# Side-chain replacements in a nanobody designed against ribonuclease HII

The target is ribonuclease HII from *Prochlorococcus marinus*.

Target sequence: MREKKEEDLQQVLNKVSEVGIDEVGRGAVFGPVFSAVVVLTEKNKFILKQFGVKDSKKLTPKKRKLLLPKILLLSSDYGIGQSSAREIDMLGIRVATELSMIRALKKLKEKPSEIIVDGPLLLRPWKGIQKNIVSGDSKITAIASASIVAKVARDNLMERLEKKYSGYLIFKNKGYGTREHFSNIKKNGITNLHRKSFLNQSDLI

Starting nanobody, numbered sequentially rather than by an antibody scheme: QLQLVESGGGLVQAGGSMRLSCAASRNFDMEIQGWHRQAPGKQRELVAKIEGGKIYYADSVKGRFTISRDNTKNTVYLQMNSLKVEDTAVYYCAALDDTLGEIYWGQGTQVTVSS

The two are predicted to dock like this:
Amino acid sequence: MREKKEEDLQQVLNKVSEVGIDEVGRGAVFGPVFSAVVVLTEKNKFILKQFGVKDSKKLTPKKRKLLLPKILLLSSDYGIGQSSAREIDMLGIRVATELSMIRALKKLKEKPSEIIVDGPLLLRPWKGIQKNIVSGDSKITAIASASIVAKVARDNLMERLEKKYSGYLIFKNKGYGTREHFSNIKKNGITNLHRKSFLNQSDLI
Amino acid sequence: QLQLVESGGGLVQAGGSMRLSCAASRNFDMEIQGWHRQAPGKQRELVAKIEGGKIYYADSVKGRFTISRDNTKNTVYLQMNSLKVEDTAVYYCAALDDTLGEIYWGQGTQVTVSS
């Protein structure tokens, strides 16, 4: 009786309970949008919450980098996808973001039956069950985990791109349209990695 | 304090083999044991893990790497075959003590695959 109860509890805790998806960089004016998917069991969801995996936008860069290896160890699977500035310009930000999410999902070894997507907008190309949770990165551990995975991956890319695209302080602004970034665009012009569709070209040049 | 002691890293030619070992300094219950790696300028990635008897491999290593465990020695191994230059990284072992909710990490061992 006691051993059977423990085995039953262990099976519940080891069952996949959340598949969370989030994007990062949707609002940037430079570089790709990234998406990540993270697959968690009920047990490992609880452990990640105890490590402080929540409210990913309120975490420092140092804290995100500390949590990333823990997320990777405790996830059953994960995937990362991106869509380029060119794809954003050609397809629009919503379609390009959906493409980055599908690319992340394709990295999973098994297709999930249900996904939880951050924000109010459906992932339209997804044919399975999906839920949309507004501010999901503060409510759903798998979404917060996905946000951290995507954010660290995109930030690392931005740091590498600084070496080739100097003069825009990409390592600091991560491709976002700060006042300083726009000032440097006026001074140096746009690059092939700037999202032309996001920029009011007449106001900047 | 529990420590994970890594051994087996070094330099190897492409196509070669290497085995990494990760021994726990004391006995404890470990539900999850695994290996991560980080190449220069890259994000740390999970390479392989054992969780409750279930084994995970990253796509980039599946069919070439084998994770195994010797419970009598509290040691986890990573057998790496058909090594590629892209496998060059610092390799870290990790273990979760889920009773304490603590993750223990090794110091990392360099694996360099030359062409």

All structures and all gains, losses and ties described here are computed, not measured.

## 1. E31N

In the starting design, which serves as the first baseline, Glu31 of CDR1 forms a salt bridge with target Lys43. E31N substitutes a shorter, neutral amide. The prediction is essentially no change in binding.

Asn31 only grazes target Asn14 and Lys43, which suggests that the salt bridge contributes little. The baseline keeps Glu31.

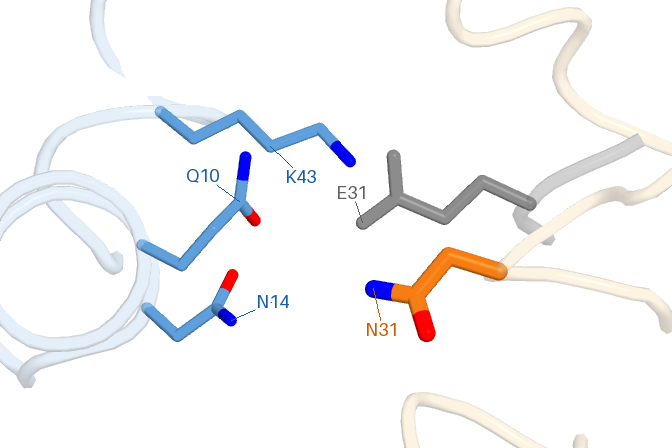
E31N, with the old side chain in gray, the new one in orange, and target Gln10, Asn14 and Lys43 in blue. The close-ups each come from a single predicted structure, whose polar contacts are dashed; only those that persist from model to model count as bonds in the text.

## 2. I103L

Ile103 of CDR3 rests against target Phe51, Lys70 and Leu73. I103L preserves its size and hydrophobicity while moving the branch point outward. The replacement lowers predicted affinity and is set aside.

The variant cannot be placed reliably on the target. Since the two residues are isomers, shape probably matters here as well as hydrophobicity.

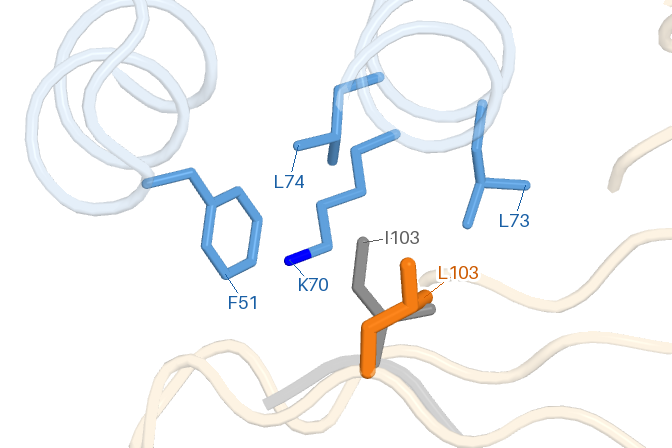
I103L beside target Phe51, Lys70, Leu73 and Leu74.

## 3. E51H, L96F and I103W

These replacements all introduce aromatic rings. In the baseline, Glu51 of CDR2 hydrogen-bonds to target Asn44, while in CDR3 Leu96 touches target Leu74 and Ile103 meets target Phe51, Lys70 and Leu73. The variant falls far short of the baseline in modelled binding and is dropped.

No dependable binding geometry emerges. The rings may crowd a closely fitted surface, but no single one can be blamed.

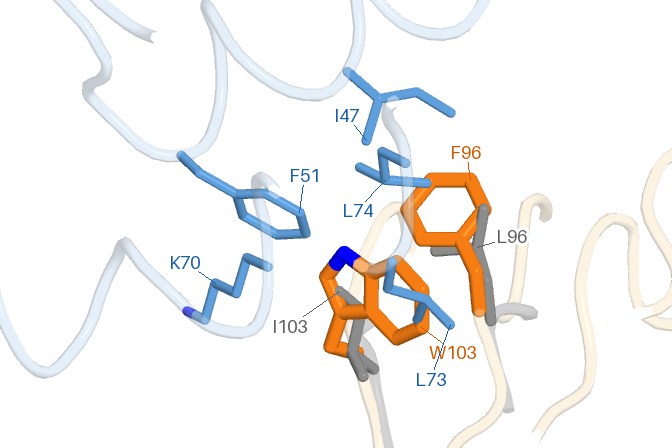
I103W and L96F, laid onto the earlier design's pose, near target Ile47, Phe51, Leu73 and Leu74.

## 4. E31L

E31L exchanges the CDR1 glutamate that pairs with target Lys43 for a hydrophobic side chain. Engagement with the target is expected to weaken, so Glu31 stays.

The new contacts are uncertain. Asparagine gives up the same charge without penalty, so the likelier problem is a nonpolar group at a position better suited to a polar one.

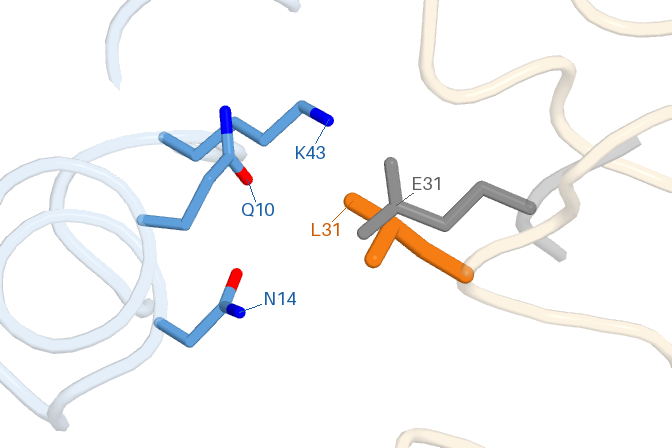
E31L near target Gln10, Asn14 and Lys43.

## 5. D98I

Asp98 of CDR3 lies against target Lys43 and forms a salt bridge with it. D98I substitutes a branched hydrocarbon. The prediction is a large loss of binding, and the baseline is unchanged.

The binder has no well-defined position in this model. Asp98 may be a more important partner for the target lysine than Glu31, although the branching of isoleucine could also strain the loop.

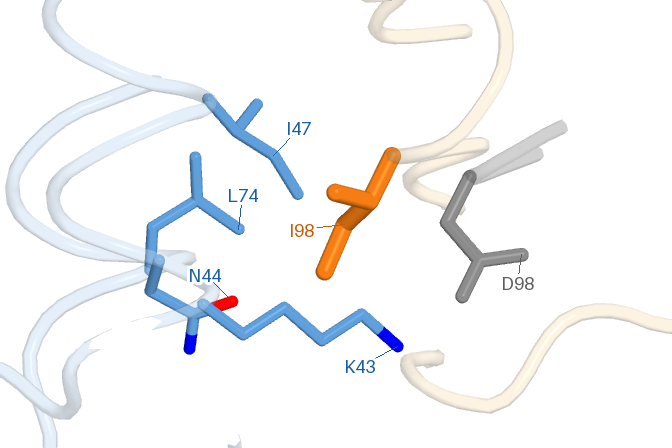
D98I, laid onto the earlier design's pose, with target Lys43, Asn44, Ile47 and Leu74.

## 6. L96V

L96V shortens the CDR3 leucine that contacts target Leu74. This sharply lowers computed affinity, and Leu96 is retained.

The modelled complex is too uncertain to assign contacts. Valine is still hydrophobic, but it branches closer to the backbone and probably lacks the reach to fill the same space.

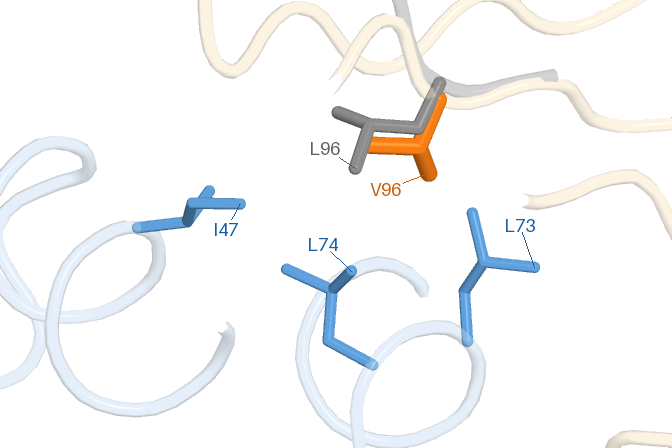
L96V, laid onto the earlier design's pose, with target Ile47, Leu73 and Leu74.

## 7. I32V

Ile32 of CDR1 sits against target Leu73 and Leu74, and I32V trims one carbon from it. The variant underperforms the baseline in predicted binding and is not kept.

Its orientation on the target is unresolved. Looser packing is possible, but the result does not establish that this position needs a large side chain.

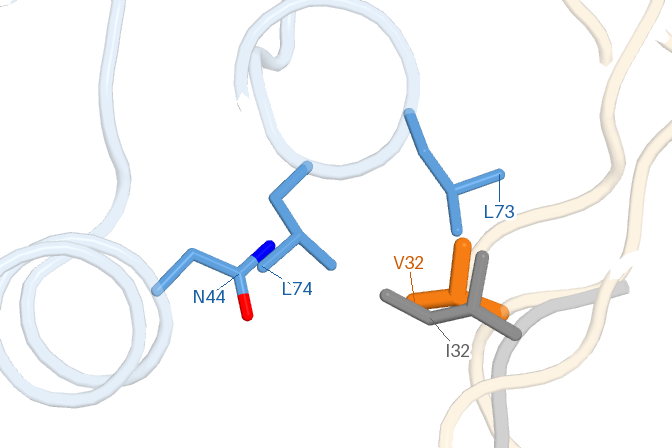
I32V beside target Asn44, Leu73 and Leu74.

## 8. A58D

Ala58 of CDR2 makes no lasting contact with the target. A58D gives it more bulk and a negative charge. Modelled engagement fades, so alanine remains.

The variant lacks a trustworthy placement, and the contacts do not explain the loss. An indirect effect on the shape of CDR2 is one possibility.

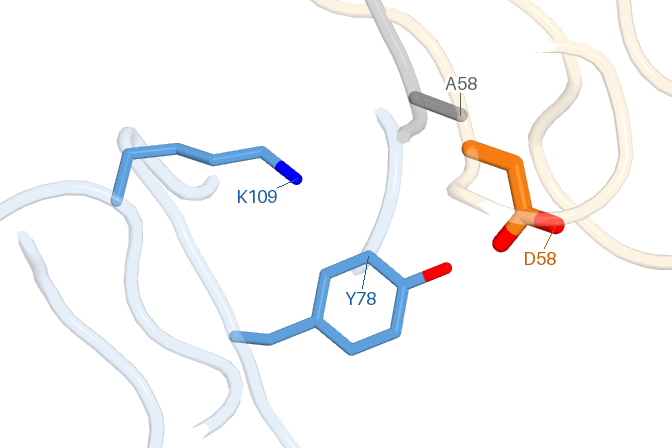
A58D with target Tyr78 and Lys109.

## 9. A58V, A94M and D98G

A58V enlarges a CDR2 residue with no regular target partner. In CDR3, A94M lengthens a side chain that touches target Leu73, and D98G removes the carboxylate paired with target Lys43. Reduced binding is predicted, and none of the three is carried forward.

No clear arrangement of the complex results. Loss of the salt bridge would agree with D98I, but crowding by methionine or a change at position 58 could also contribute.

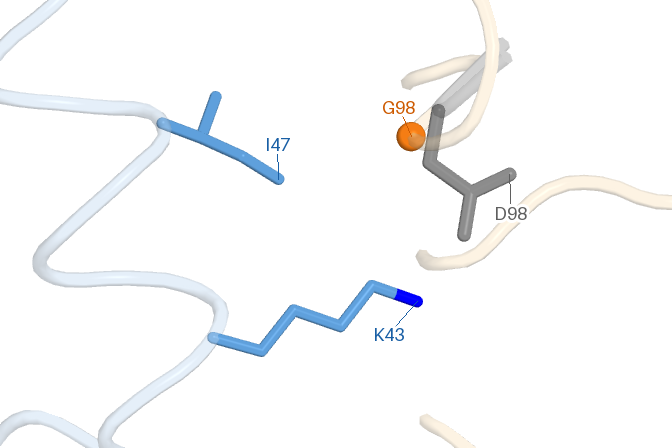
D98G, laid onto the earlier design's pose, with target Lys43 and Ile47.

## 10. G101W

Gly101 of CDR3 only brushes target Phe51. G101W puts a large indole ring where there is no side chain. The replacement raises predicted affinity, and this variant becomes the baseline.

Trp101 settles against target Ile47. It probably covers hydrophobic helix surface that glycine leaves exposed, extending the interface without replacing a side chain that already fits.

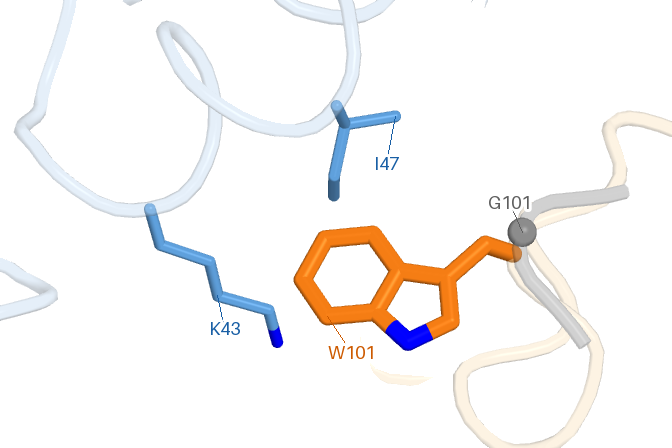
G101W beside target Lys43 and Ile47.

## 11. E31Q, I32T and Y56L

In CDR1, E31Q neutralizes the glutamate paired with target Lys43, and I32T puts a smaller, more polar residue where isoleucine touches target Leu73. In CDR2, Y56L replaces a ring lying against target Lys109. The variant outperforms the baseline in computed binding, and all three replacements join G101W.

Gln31 has no persistent partner, Thr32 still touches target Leu73, and Leu56 now meets target Asp77 and Tyr78. Elsewhere, binder Gln43 shifts its packing and hydrogen bond from target Ala153 to Lys65, binder Lys49 gains packing against target Leu73, and the backbone of binder Tyr57 loses a hydrogen bond to target Lys109. Leucine may suit the target strand better than tyrosine, but the individual contributions cannot be separated.

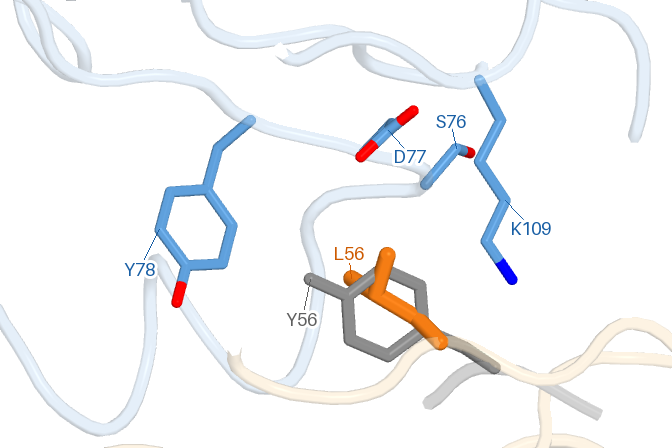
Y56L among target Ser76, Asp77, Tyr78 and Lys109.

## 12. I55L, L56H and T99D

In CDR2, I55L alters a residue whose backbone hydrogen-bonds to target Lys109, and L56H puts a polar ring where leucine meets target Asp77 and Tyr78. T99D adds a charge at a CDR3 position without regular contacts. Engagement is expected to fall steeply, and the baseline stands.

Leu55 keeps the backbone bond, His56 hydrogen-bonds to target Lys109, and Asp99 finds no partner. Binder Lys49 also gains a bond to the backbone of target Leu72. The added hydrogen bonds may fail to repay the lost Leu56 packing, though either of the other replacements could share responsibility.

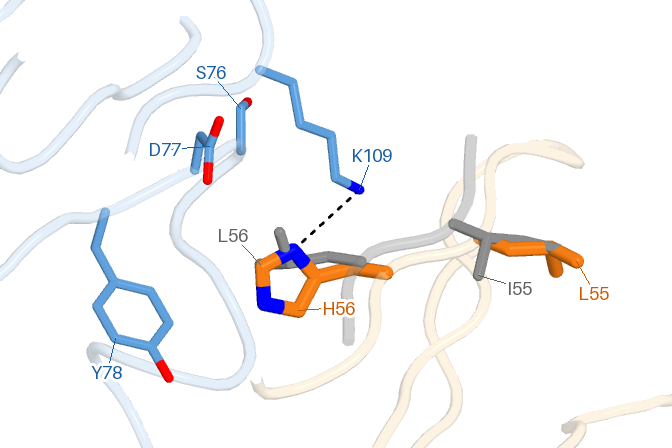
L56H and I55L with target Ser76, Asp77, Tyr78 and Lys109.

## 13. E51N

E51N shortens and neutralizes the CDR2 glutamate that hydrogen-bonds to target Asn44. The prediction is that binding stays about the same, so the baseline keeps Glu51.

Asn51 bonds instead to the backbone of target Ser75. Binder Lys49 adds hydrogen bonds to target Ser75 and the Leu72 backbone, and binder Leu46 gains contact with target Tyr78. One polar network apparently substitutes for another, with no need for a charge at position 51.

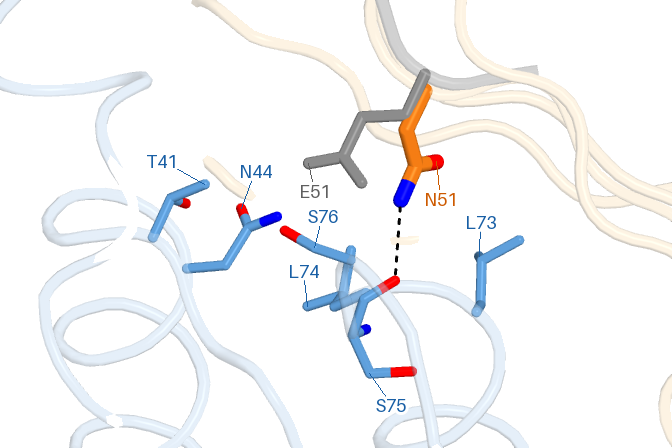
E51N near target Asn44, Ser75 and Ser76.

## 14. L96T

In the current baseline, Leu96 of CDR3 touches both Ile47 and Leu74 of the target. L96T introduces a shorter side chain bearing a hydroxyl group. It greatly lowers modelled affinity and is discarded.

The variant has no convincing fit to the target. Threonine resembles valine in shape, and their similar outcomes suggest that this hydrophobic patch calls for the reach of leucine.

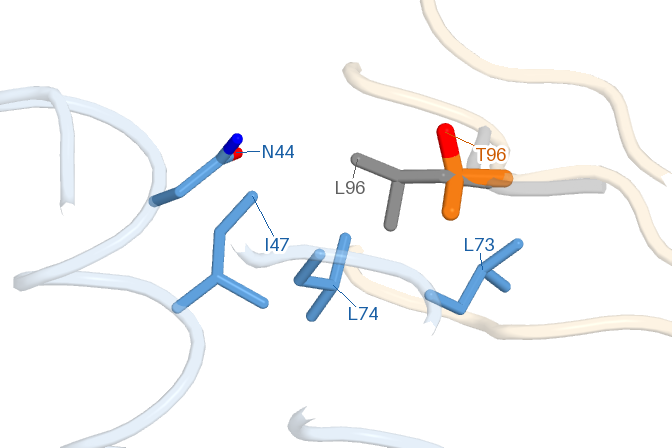
L96T with target Asn44, Ile47, Leu73 and Leu74.

## 15. E51H

E51H, now made alone, places an imidazole ring where the CDR2 glutamate bonds to target Asn44. The variant trails the baseline by a wide margin in predicted binding, and Glu51 stays.

Its contacts cannot be assigned with confidence. Because neutral asparagine is tolerated, the bulk or hydrogen-bonding geometry of the ring is a likelier cause than the lost charge.

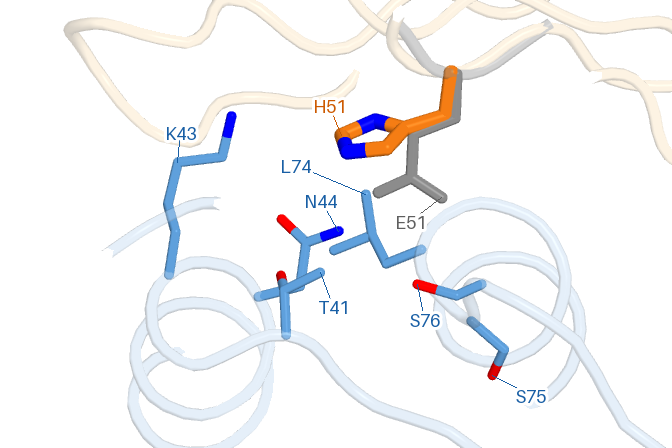
E51H, laid onto the earlier design's pose, near target Thr41, Asn44, Ser75 and Ser76.

## 16. T32I, I55P and I103Y

T32I restores isoleucine in CDR1 beside target Leu73. I55P puts proline where the CDR2 backbone bonds to target Lys109. I103Y enlarges the CDR3 residue nestled among target Phe51, Lys70, Leu73 and Leu74. Computed engagement drops sharply, and the baseline is retained.

No reliable complex emerges. Proline may distort the backbone and tyrosine may overfill a site sensitive even to leucine, but neither effect is isolated.

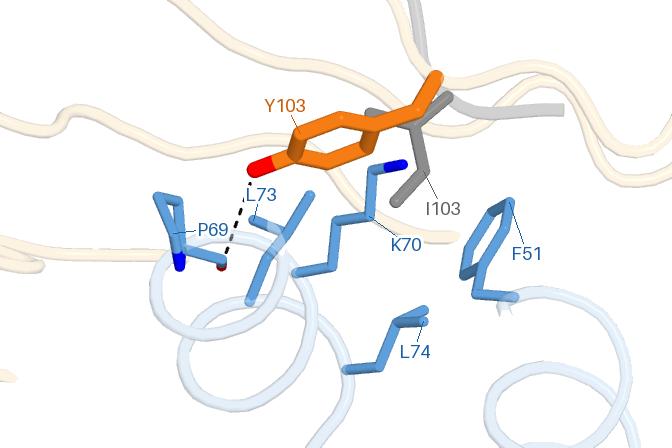
I103Y among target Phe51, Pro69, Lys70, Leu73 and Leu74.

## 17. M30S

Met30 of CDR1 has no sustained contact with the target. M30S makes it small and polar. The prediction is enhanced binding, and the replacement enters the baseline.

Ser30 also lacks a regular target partner, so direct contacts do not explain the gain. Serine may favor a loop conformation better suited to the complex.

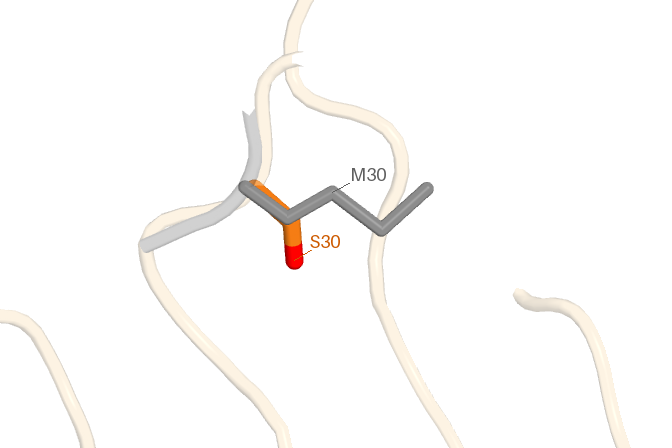
M30S, with no target residue close enough to be drawn.

## The resulting design

The best design overall is variant 17, which carries M30S, E31Q, I32T, Y56L and G101W. It is predicted to bind far better than the starting nanobody, although confidence in its modelled interface is only moderate.

Final sequence: QLQLVESGGGLVQAGGSMRLSCAASRNFDSQTQGWHRQAPGKQRELVAKIEGGKILYADSVKGRFTISRDNTKNTVYLQMNSLKVEDTAVYYCAALDDTLWEIYWGQGTQVTVSS

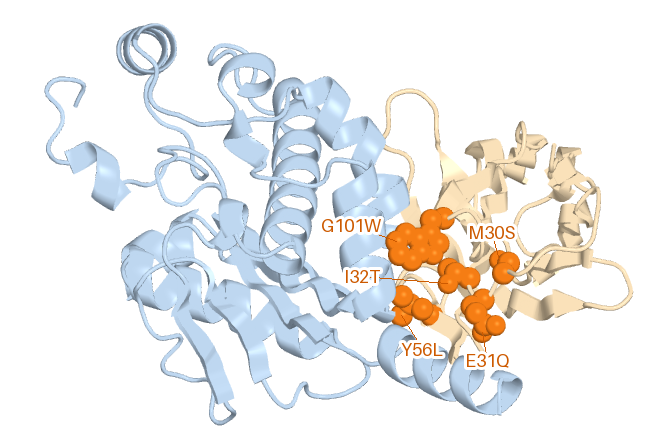
The final complex, with the target in pale blue, the binder in pale orange and the side chains that differ from the start as orange spheres.

## What the target asks of a binder

The predictions favor a closely fitted hydrophobic surface over the target helices bearing Ile47, Phe51, Pro69, Leu73 and Leu74. Binder Leu96 and Ile103 appear to supply the right reach and shape, supported by Thr32, Ala94 and framework His36 and Trp105. A large aromatic residue suits binder position 101, where tryptophan finally covers target Lys43, Phe46 and Ile47.

Around this core, the favored binder has Asp98 paired with target Lys43, and glutamate or asparagine at position 51 for hydrogen bonding. Its Lys49 bonds to the target backbone, and its Ile55 backbone bonds to target Lys109. Leu56 against target Asp77 and Tyr78 is favored too, though only as part of a combination. Polar residues suit binder positions 30 and 31, and neither needs a charge.

The predictions argue against shortening binder Leu96, reshaping Ile103 or giving up Asp98, and against leucine at 31, valine at 32, histidine at 51 or aspartate at 58. They favor preserving the fitted CDR3 side chains and adding hydrophobic contact where there is still room beside them.